User: The target is a DUF2488 family protein from an unclassified Synechococcus, possibly just one domain of it: MDTYYFVAASERFLTEEEPLEEVLRERARDYSEKGKTIDFWLVRQPRFLDCDELTDQTKAVPRPAAAVISTDSTFIDFMKLRLEYVLKGSFNAPSAAVPDPLASNQTT

The starting binder is a 119-residue nanobody: EVQLVESGGGVVQPGGSLRLSCAASGSTIRGKVLAWYRQAPGKQRELVALINTDGAAYSADSVKGRFTISRVNAKDTVYLQMNSLRPEDTALYYCYMQAKRLIFVDVYWGQGTLVTVSS

A model of the two together, with the target as the first chain:
């Protein structure tokens, strides 16, 4: 079981209105150059947002939502400062409530 | 392209058993997360069971002890063994596969196979 940190907002904000994909791809390239294993992900309609333990926190996030999820808390703190209008939080996984931290509710 | 095709659904009596299969094509299942979801009429689609890349399995409380998810990577197939079936297990059962693509997560759904538990 590990701790995962996240920033969450509407899917449109995170995937269309911000140049976030290029930022994340640049970070992934830096990881590759340094031989580091990817520990951050952009997930559309992440299932963890709807688990009972988080619903009070996440209900204000417009649906459909998206999240940047990572085990690196410093990176997520940086993302919160950069993005300004996102919800920051954390959860533990795998667990009965969240068996897969990266699970998505996308139907398409 | 990637396709998931479920089979094994049918009509059974309460207390009976069924084994669902989901065959993947256009992709292997090795290194990917697999799951079964179900949707009963008038209800939301719900997770039934999930199996991680390392074989660790999780089941919803409503089916724990009765349903077992398994995977055979060499056949690109995931299974759901359903025992002690109850009328409330009646639903359309969907196969789900999740794949990482660098920083992205791609998801795939099958078309569903119908399970009816009744006399």
């Amino acid at each position: 079981m590990d701790t995962y940190y996240f920033v969450a907002a509407s899917e449109r904000f995170l995937t269309e209105e911000e140049p976030l994909e290029e930022v994340l791809r640049e970070r992934a390239r830096d990881y590759s150059e340094k031989g580091k294993t990817i520990d951050f992900w952009l997930v559309r309609q992440p299932r963890f947002l709807d688990c009972d333990e988080l619903t009070d926190q996440t209900k204000a996030v417009p649906r459909p939502a998206a999240a940047v999820i990572s085990t690196d808390s410093t990176f997520i703190d940086f993302m919160k400062l950069r993005l300004e209008y996102v919800l920051k939080g954390s959860f533990n996984a795998p667990s009965a409530a969240v068996p897969d931290p990266l699970a998505s509710n996308q139907t398409t | 392209e990637v396709q998931l095709v479920e089979s094994g659904g049918g009509v059974v009596q309460p207390g009976g058993s069924l084994r669902l299969s989901c065959a993947a094509s256009g992709s292997t299942i090795r290194g990917k997360v697999l799951a079964w979801y179900r949707q009963a009429p008038g209800k939301q689609r719900e997770l039934v069971a999930l199996i991680n890349t390392d074989g660790a399995a999780y089941s919803a409380d409503s089916v724990k002890g009765r349903f077992t998810i398994s995977r055979v990577n060499a056949k690109d197939t995931v299974y759901l063994q359903m025992n002690s079936l109850r009328p409330e297990d009646t639903a359309l059962y969907y196969c789900y596969m999740q794949a990482k693509r660098l920083i992205f997560v791609d998801v795939y759904w099958g078309q569903g196979t119908l399970v009816t538990v009744s006399s």

Where do they meet?

Advisor: The site spans the target's helical residues Glu21, Leu24, Arg25, Ala28 and Arg47, its strand from Phe40 to Val43, and loops containing Ile38 and much of the stretch from Pro94 to Thr108. The nanobody engages it mainly through CDR3. Numbering is sequential along each chain, with no antibody scheme. All structures and binding effects here are computed, and none is measured.

User: What happens with p.Val105Leu? The binder's Val105, in CDR3, rests against target Val43 and Leu102.

Advisor: Predicted binding is greatly reduced. No reliable bound arrangement emerges, so the cause is uncertain, though leucine may be too long for this space.

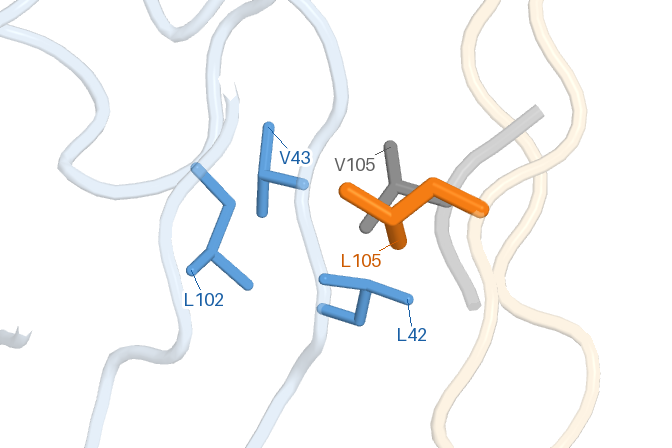
The binder's p.Val105Leu is shown with target Leu42, Val43 and Leu102, with the old side chain gray, the new one orange and target residues blue. Each close-up shows one of several predicted models, with close polar atoms joined by dashes; only those that persist from model to model count as bonds in the text.

User: In CDR1, the binder's Val33 only grazes target Asp100. How does p.Val33His fare?

Advisor: It underperforms in silico, so the starting design remains the current lead. Histidine finds no lasting partner. A few contacts form elsewhere, but binder Gln98 loses its hydrogen bond to the backbone of target Ala103. The larger ring may disturb its neighbors.

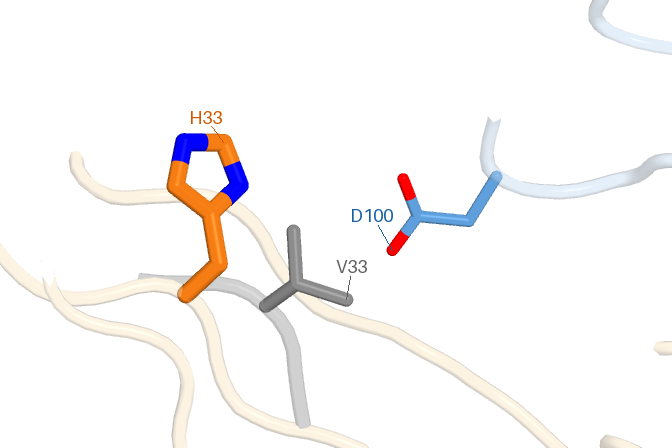
The mutation p.Val33His is shown with target Asp100.

User: The binder's Tyr96, at the base of CDR3, hydrogen-bonds to the backbone of target Ser104. What about p.Tyr96Leu?

Advisor: That is a predicted loss, and the complex cannot be modelled with confidence. Leucine has no hydroxyl to make that bond, which is a plausible cause.

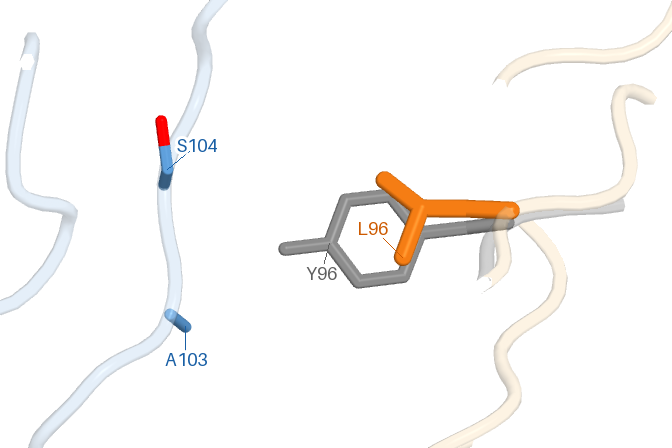
The mutation p.Tyr96Leu is shown with target Ala103 and Ser104.

User: And p.Phe104Glu? This CDR3 phenylalanine lies against the target's helical Glu21 and Arg25.

Advisor: It is predicted to be very harmful, leaving the binding geometry unresolved. Glutamate gives up a broad nonpolar surface and could also be repelled by target Glu21.

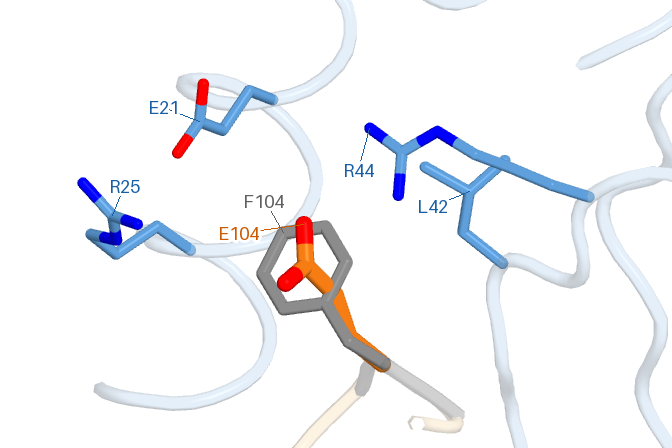
The mutation p.Phe104Glu is shown with target Glu21, Arg25, Leu42 and Arg44.

User: The binder's Lys100, in CDR3, contacts target Trp41 and Leu102. What does p.Lys100Leu do?

Advisor: Predicted binding is improved, and this design becomes the current lead. Leucine keeps only the contact with target Leu102. The benefit may come from removing a charge from hydrophobic surroundings, where it is costly to shield from water.

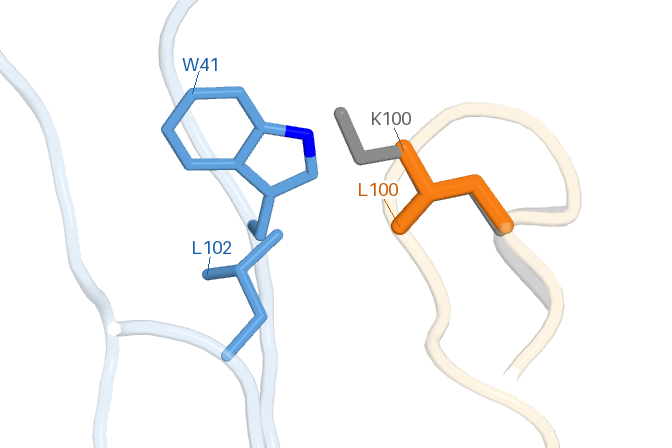
The mutation p.Lys100Leu is shown with target Trp41 and Leu102.

User: In CDR2, the binder's Tyr58 sits against target Pro94 and Pro99. How does p.Tyr58Phe compare?

Advisor: It badly underperforms the current lead in silico. Phenylalanine touches both prolines too, so the contacts do not explain why removing the hydroxyl costs so much.

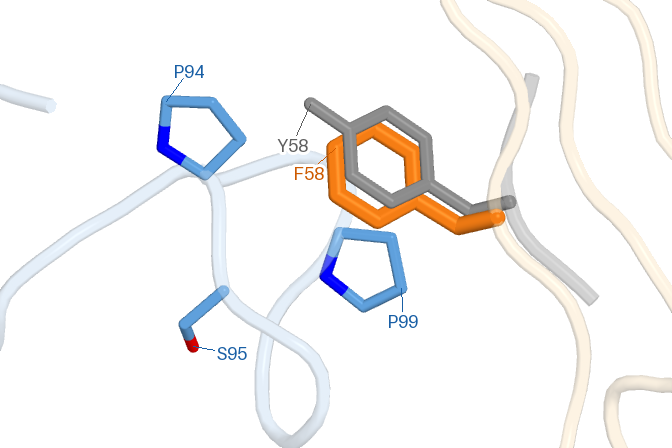
The mutation p.Tyr58Phe is shown with target Pro94, Ser95 and Pro99.

User: The binder's Ile103, in CDR3, nestles among target Leu24, Ile38 and Phe40, with a backbone-to-backbone hydrogen bond to target Leu42. What about p.Ile103Leu?

Advisor: The result is a large predicted loss. Leucine keeps that bond and two of the neighbors but loses Ile38. Isoleucine branches closer to the backbone, which probably suits both this hydrophobic patch and the strand-like pairing.

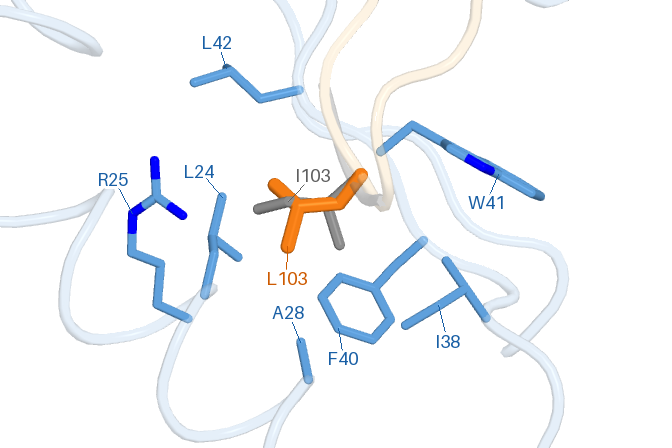
The mutation p.Ile103Leu is shown with target Leu24, Ile38, Phe40, Leu42 and nearby residues.

User: In the current lead, binder Phe104 touches target Leu42 as well as Glu21 and Arg25. What comes of p.Phe104His?

Advisor: Predicted binding is sharply reduced. Histidine hydrogen-bonds to Glu21 but no longer lies against Arg25 or Leu42. An exposed polar bond seems a poor substitute for nonpolar packing.

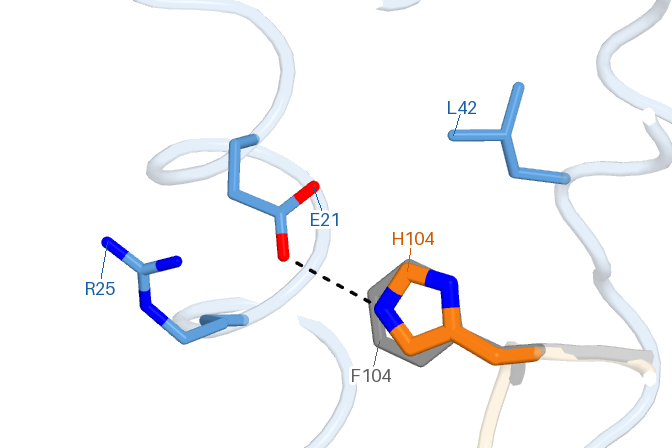
The mutation p.Phe104His is shown with target Glu21, Arg25 and Leu42.

User: What about p.Val33Gln, where the binder's valine just brushes target Asp100?

Advisor: This is predicted to be strongly harmful. Glutamine hydrogen-bonds to Asp100, and binder Arg45 gains a backbone hydrogen bond with target Arg47, but binder Leu100 parts from target Leu102. As with histidine, a larger polar residue may unsettle its surroundings.

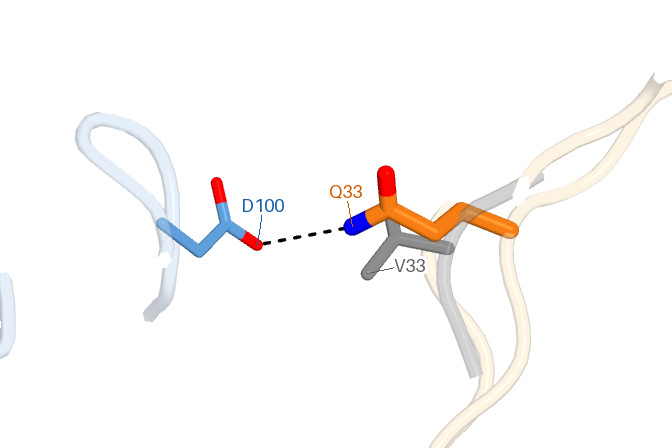
The mutation p.Val33Gln is shown with target Asp100.

User: How does p.Phe104Arg go, replacing the binder's ring beside target Glu21, Arg25 and Leu42?

Advisor: It is a heavy predicted loss. Arginine forms a salt bridge with Glu21, yet the ring's packing disappears. With either charge faring poorly, this position appears to need a hydrophobic side chain.

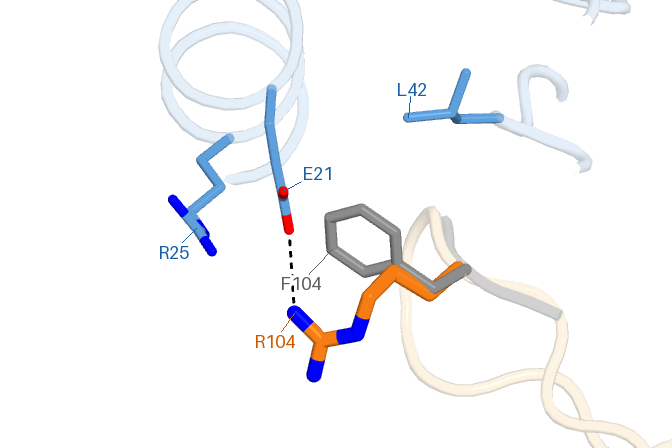
The mutation p.Phe104Arg is shown with target Glu21, Arg25 and Leu42.

User: The binder's Arg101, in CDR3, sits near another positive charge, target Arg25. What does p.Arg101Tyr do?

Advisor: It underperforms in silico. The like-charge pairing is gone, but tyrosine makes no consistent contact with the target. The contacts leave this loss unexplained.

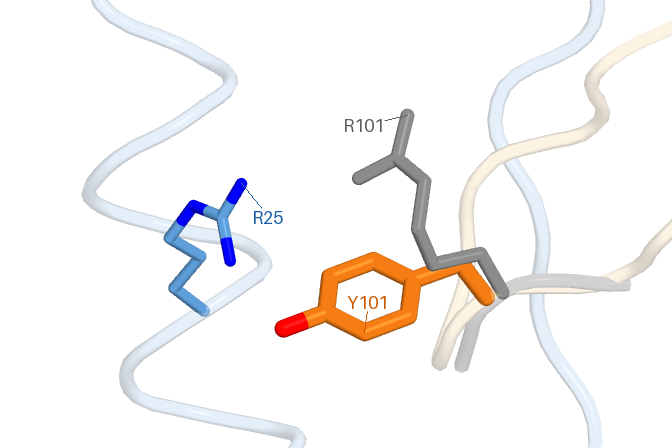
The mutation p.Arg101Tyr is shown with target Arg25.

User: And p.Tyr96Phe, where the binder's tyrosine bonds to the backbone of target Ser104?

Advisor: Predicted binding is much reduced. Phenylalanine only skims Ser104. Binder Gln98 gains hydrogen bonds to the target backbone but loses its packing against target Leu102, and binder Leu47 replaces Tyr37 against target Arg47. Since only the hydroxyl is removed, its bond probably helps position this region.

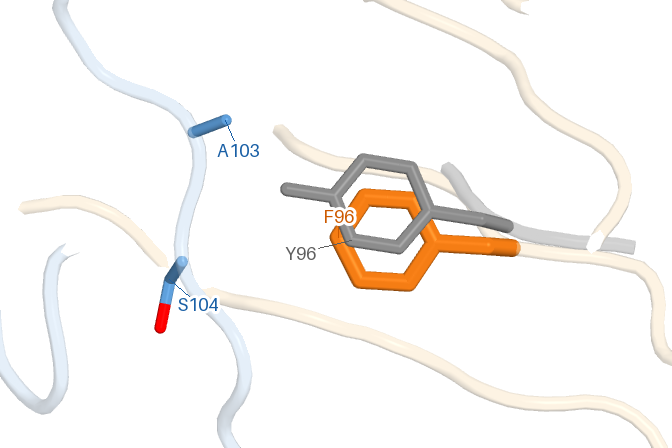
The mutation p.Tyr96Phe is shown with target Ala103 and Ser104.

User: What if p.Tyr96Gly removes that side chain, the partner of target Ser104, altogether?

Advisor: That is predicted to be harmful, though less so than phenylalanine. Glycine holds no contact, and binder Tyr37 and Gln98 again lose their packing while other contacts form. All three replacements lack the hydroxyl, although that does not explain why phenylalanine fares worst.

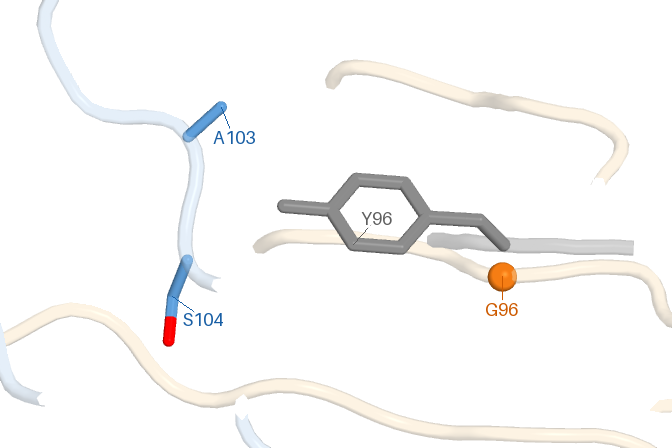
The mutation p.Tyr96Gly is shown with target Ala103 and Ser104.

User: The next step combines p.Ala56Glu and p.Phe104Leu. Binder Ala56, in CDR2, has no stable target contact, while Phe104 meets target Glu21, Arg25 and Leu42. What is the outcome?

Advisor: The pair gives a large predicted gain and becomes the current lead. Binder Glu56 also stays clear of the target. Binder Leu104 retains Glu21 and Leu42 but not Arg25, and binder Leu100 loses its contact with target Leu102. Leucine may preserve the useful nonpolar packing with less bulk, but neither mutation appears alone, so neither can take the credit.

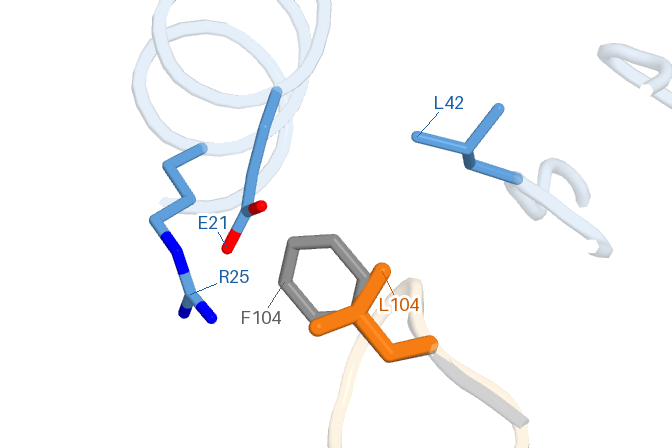
The mutation p.Phe104Leu is shown with target Glu21, Arg25 and Leu42.

User: The binder's Gln98, in CDR3, now hydrogen-bonds to target Asp100. How does p.Gln98Arg fare?

Advisor: It outperforms in silico and takes over as the current lead. Arginine forms a salt bridge with Asp100 and lies along target Leu102, so both charge and length probably help. Nearby, binder Val105 trades target Leu102 for Val43, binder Leu50 replaces Leu47 against target Pro99, and binder Tyr58 reaches target Ser95.

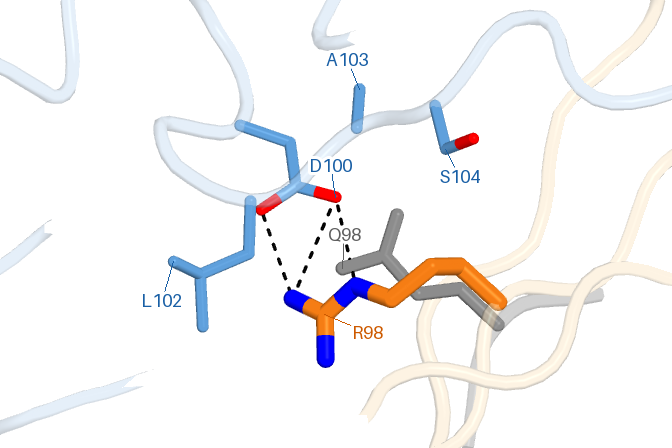
The mutation p.Gln98Arg is shown with target Asp100, Leu102, Ala103 and Ser104.

User: What about p.Arg98Asn, changing the binder residue that pairs with target Asp100 and touches Leu102?

Advisor: Predicted binding is severely reduced. Asparagine still hydrogen-bonds to Asp100, but the salt bridge and Leu102 contact vanish, and binder Val105 leaves target Val43. A short, neutral side chain apparently cannot do both of arginine's jobs.

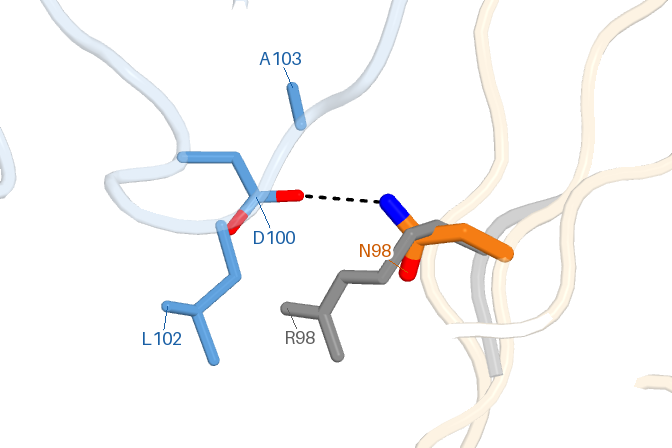
The mutation p.Arg98Asn is shown with target Asp100, Leu102 and Ala103.

User: The binder's Val107, in CDR3, leans on target Ser104 and Gln106. What does p.Val107Leu do?

Advisor: It is a predicted loss. Leucine touches the same residues, so the contacts offer no explanation. Valine's compact shape may simply suit the loop better.

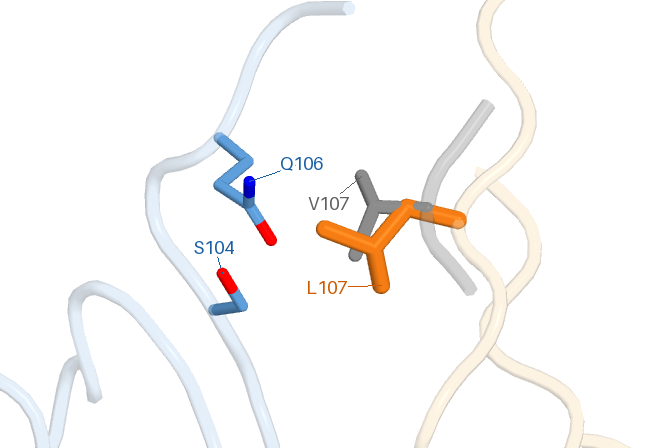
The mutation p.Val107Leu is shown with target Ser104 and Gln106.

User: In the current lead, binder Val33 sits more firmly against target Asp100. How does p.Val33Gln fare in this setting?

Advisor: Again it is predicted to be very harmful. Glutamine touches Asp100 without a hydrogen bond, and binder Leu100 regains target Leu102. The contact lost in the earlier case therefore cannot explain both results, and a preference for a small nonpolar residue is more plausible.

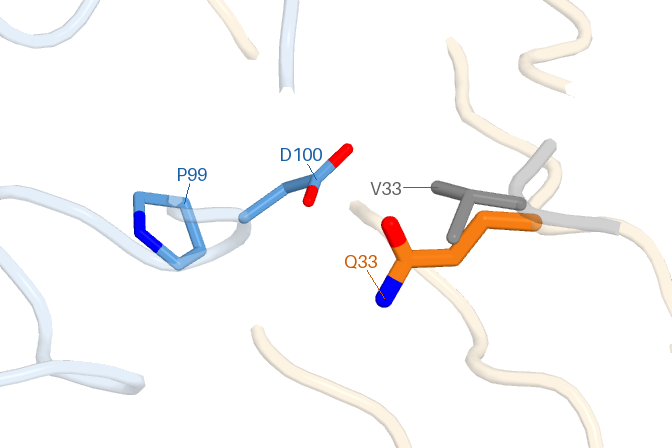
The mutation p.Val33Gln is shown with target Pro99 and Asp100.

User: Which design is best overall?

Advisor: It is the one carrying p.Ala56Glu, p.Gln98Arg, p.Lys100Leu and p.Phe104Leu. It far outperforms the start in silico, with a confidently modelled interface: EVQLVESGGGVVQPGGSLRLSCAASGSTIRGKVLAWYRQAPGKQRELVALINTDGEAYSADSVKGRFTISRVNAKDTVYLQMNSLRPEDTALYYCYMRALRLILVDVYWGQGTLVTVSS

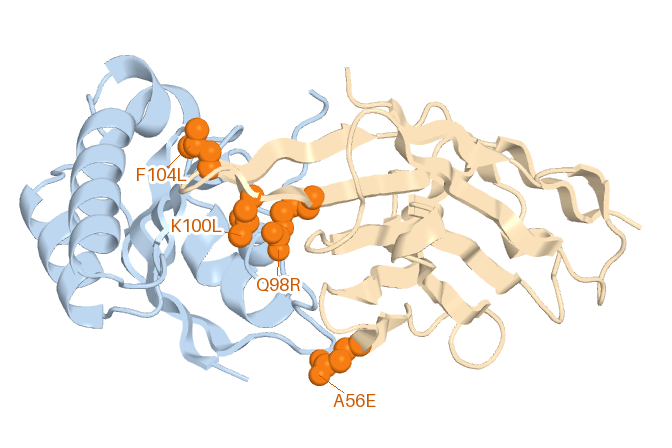
The whole final complex is shown with the target pale blue, the binder pale orange and the side chains that differ from the start as orange spheres.

User: What does this target want from a binder?

Advisor: The predictions favor a closely fitted, hydrophobic CDR3. Binder Ile103 fills the patch formed by target Leu24, Ile38 and Phe40 and pairs with the backbone of Leu42, while binder Leu102 covers target Ala28 and Ile38. Position 104 suits a nonpolar side chain against target Glu21 and Leu42, and position 100 prefers leucine to lysine.

Along the target's C-terminal loop, the predictions favor binder Arg98 opposite Asp100, Tyr96 bonding to the backbone of Ser104, and Tyr58 against Pro99. The framework adds Trp109 at target Gln106 and Thr107, and Tyr37 at target Arg47.

They argue against removing the hydroxyl of binder Tyr58 or Tyr96, putting leucine at 103, 105 or 107, and swapping Arg101 for tyrosine. They also disfavor larger polar residues at 33 and polar or charged ones at 104, even when these form a new hydrogen bond or salt bridge.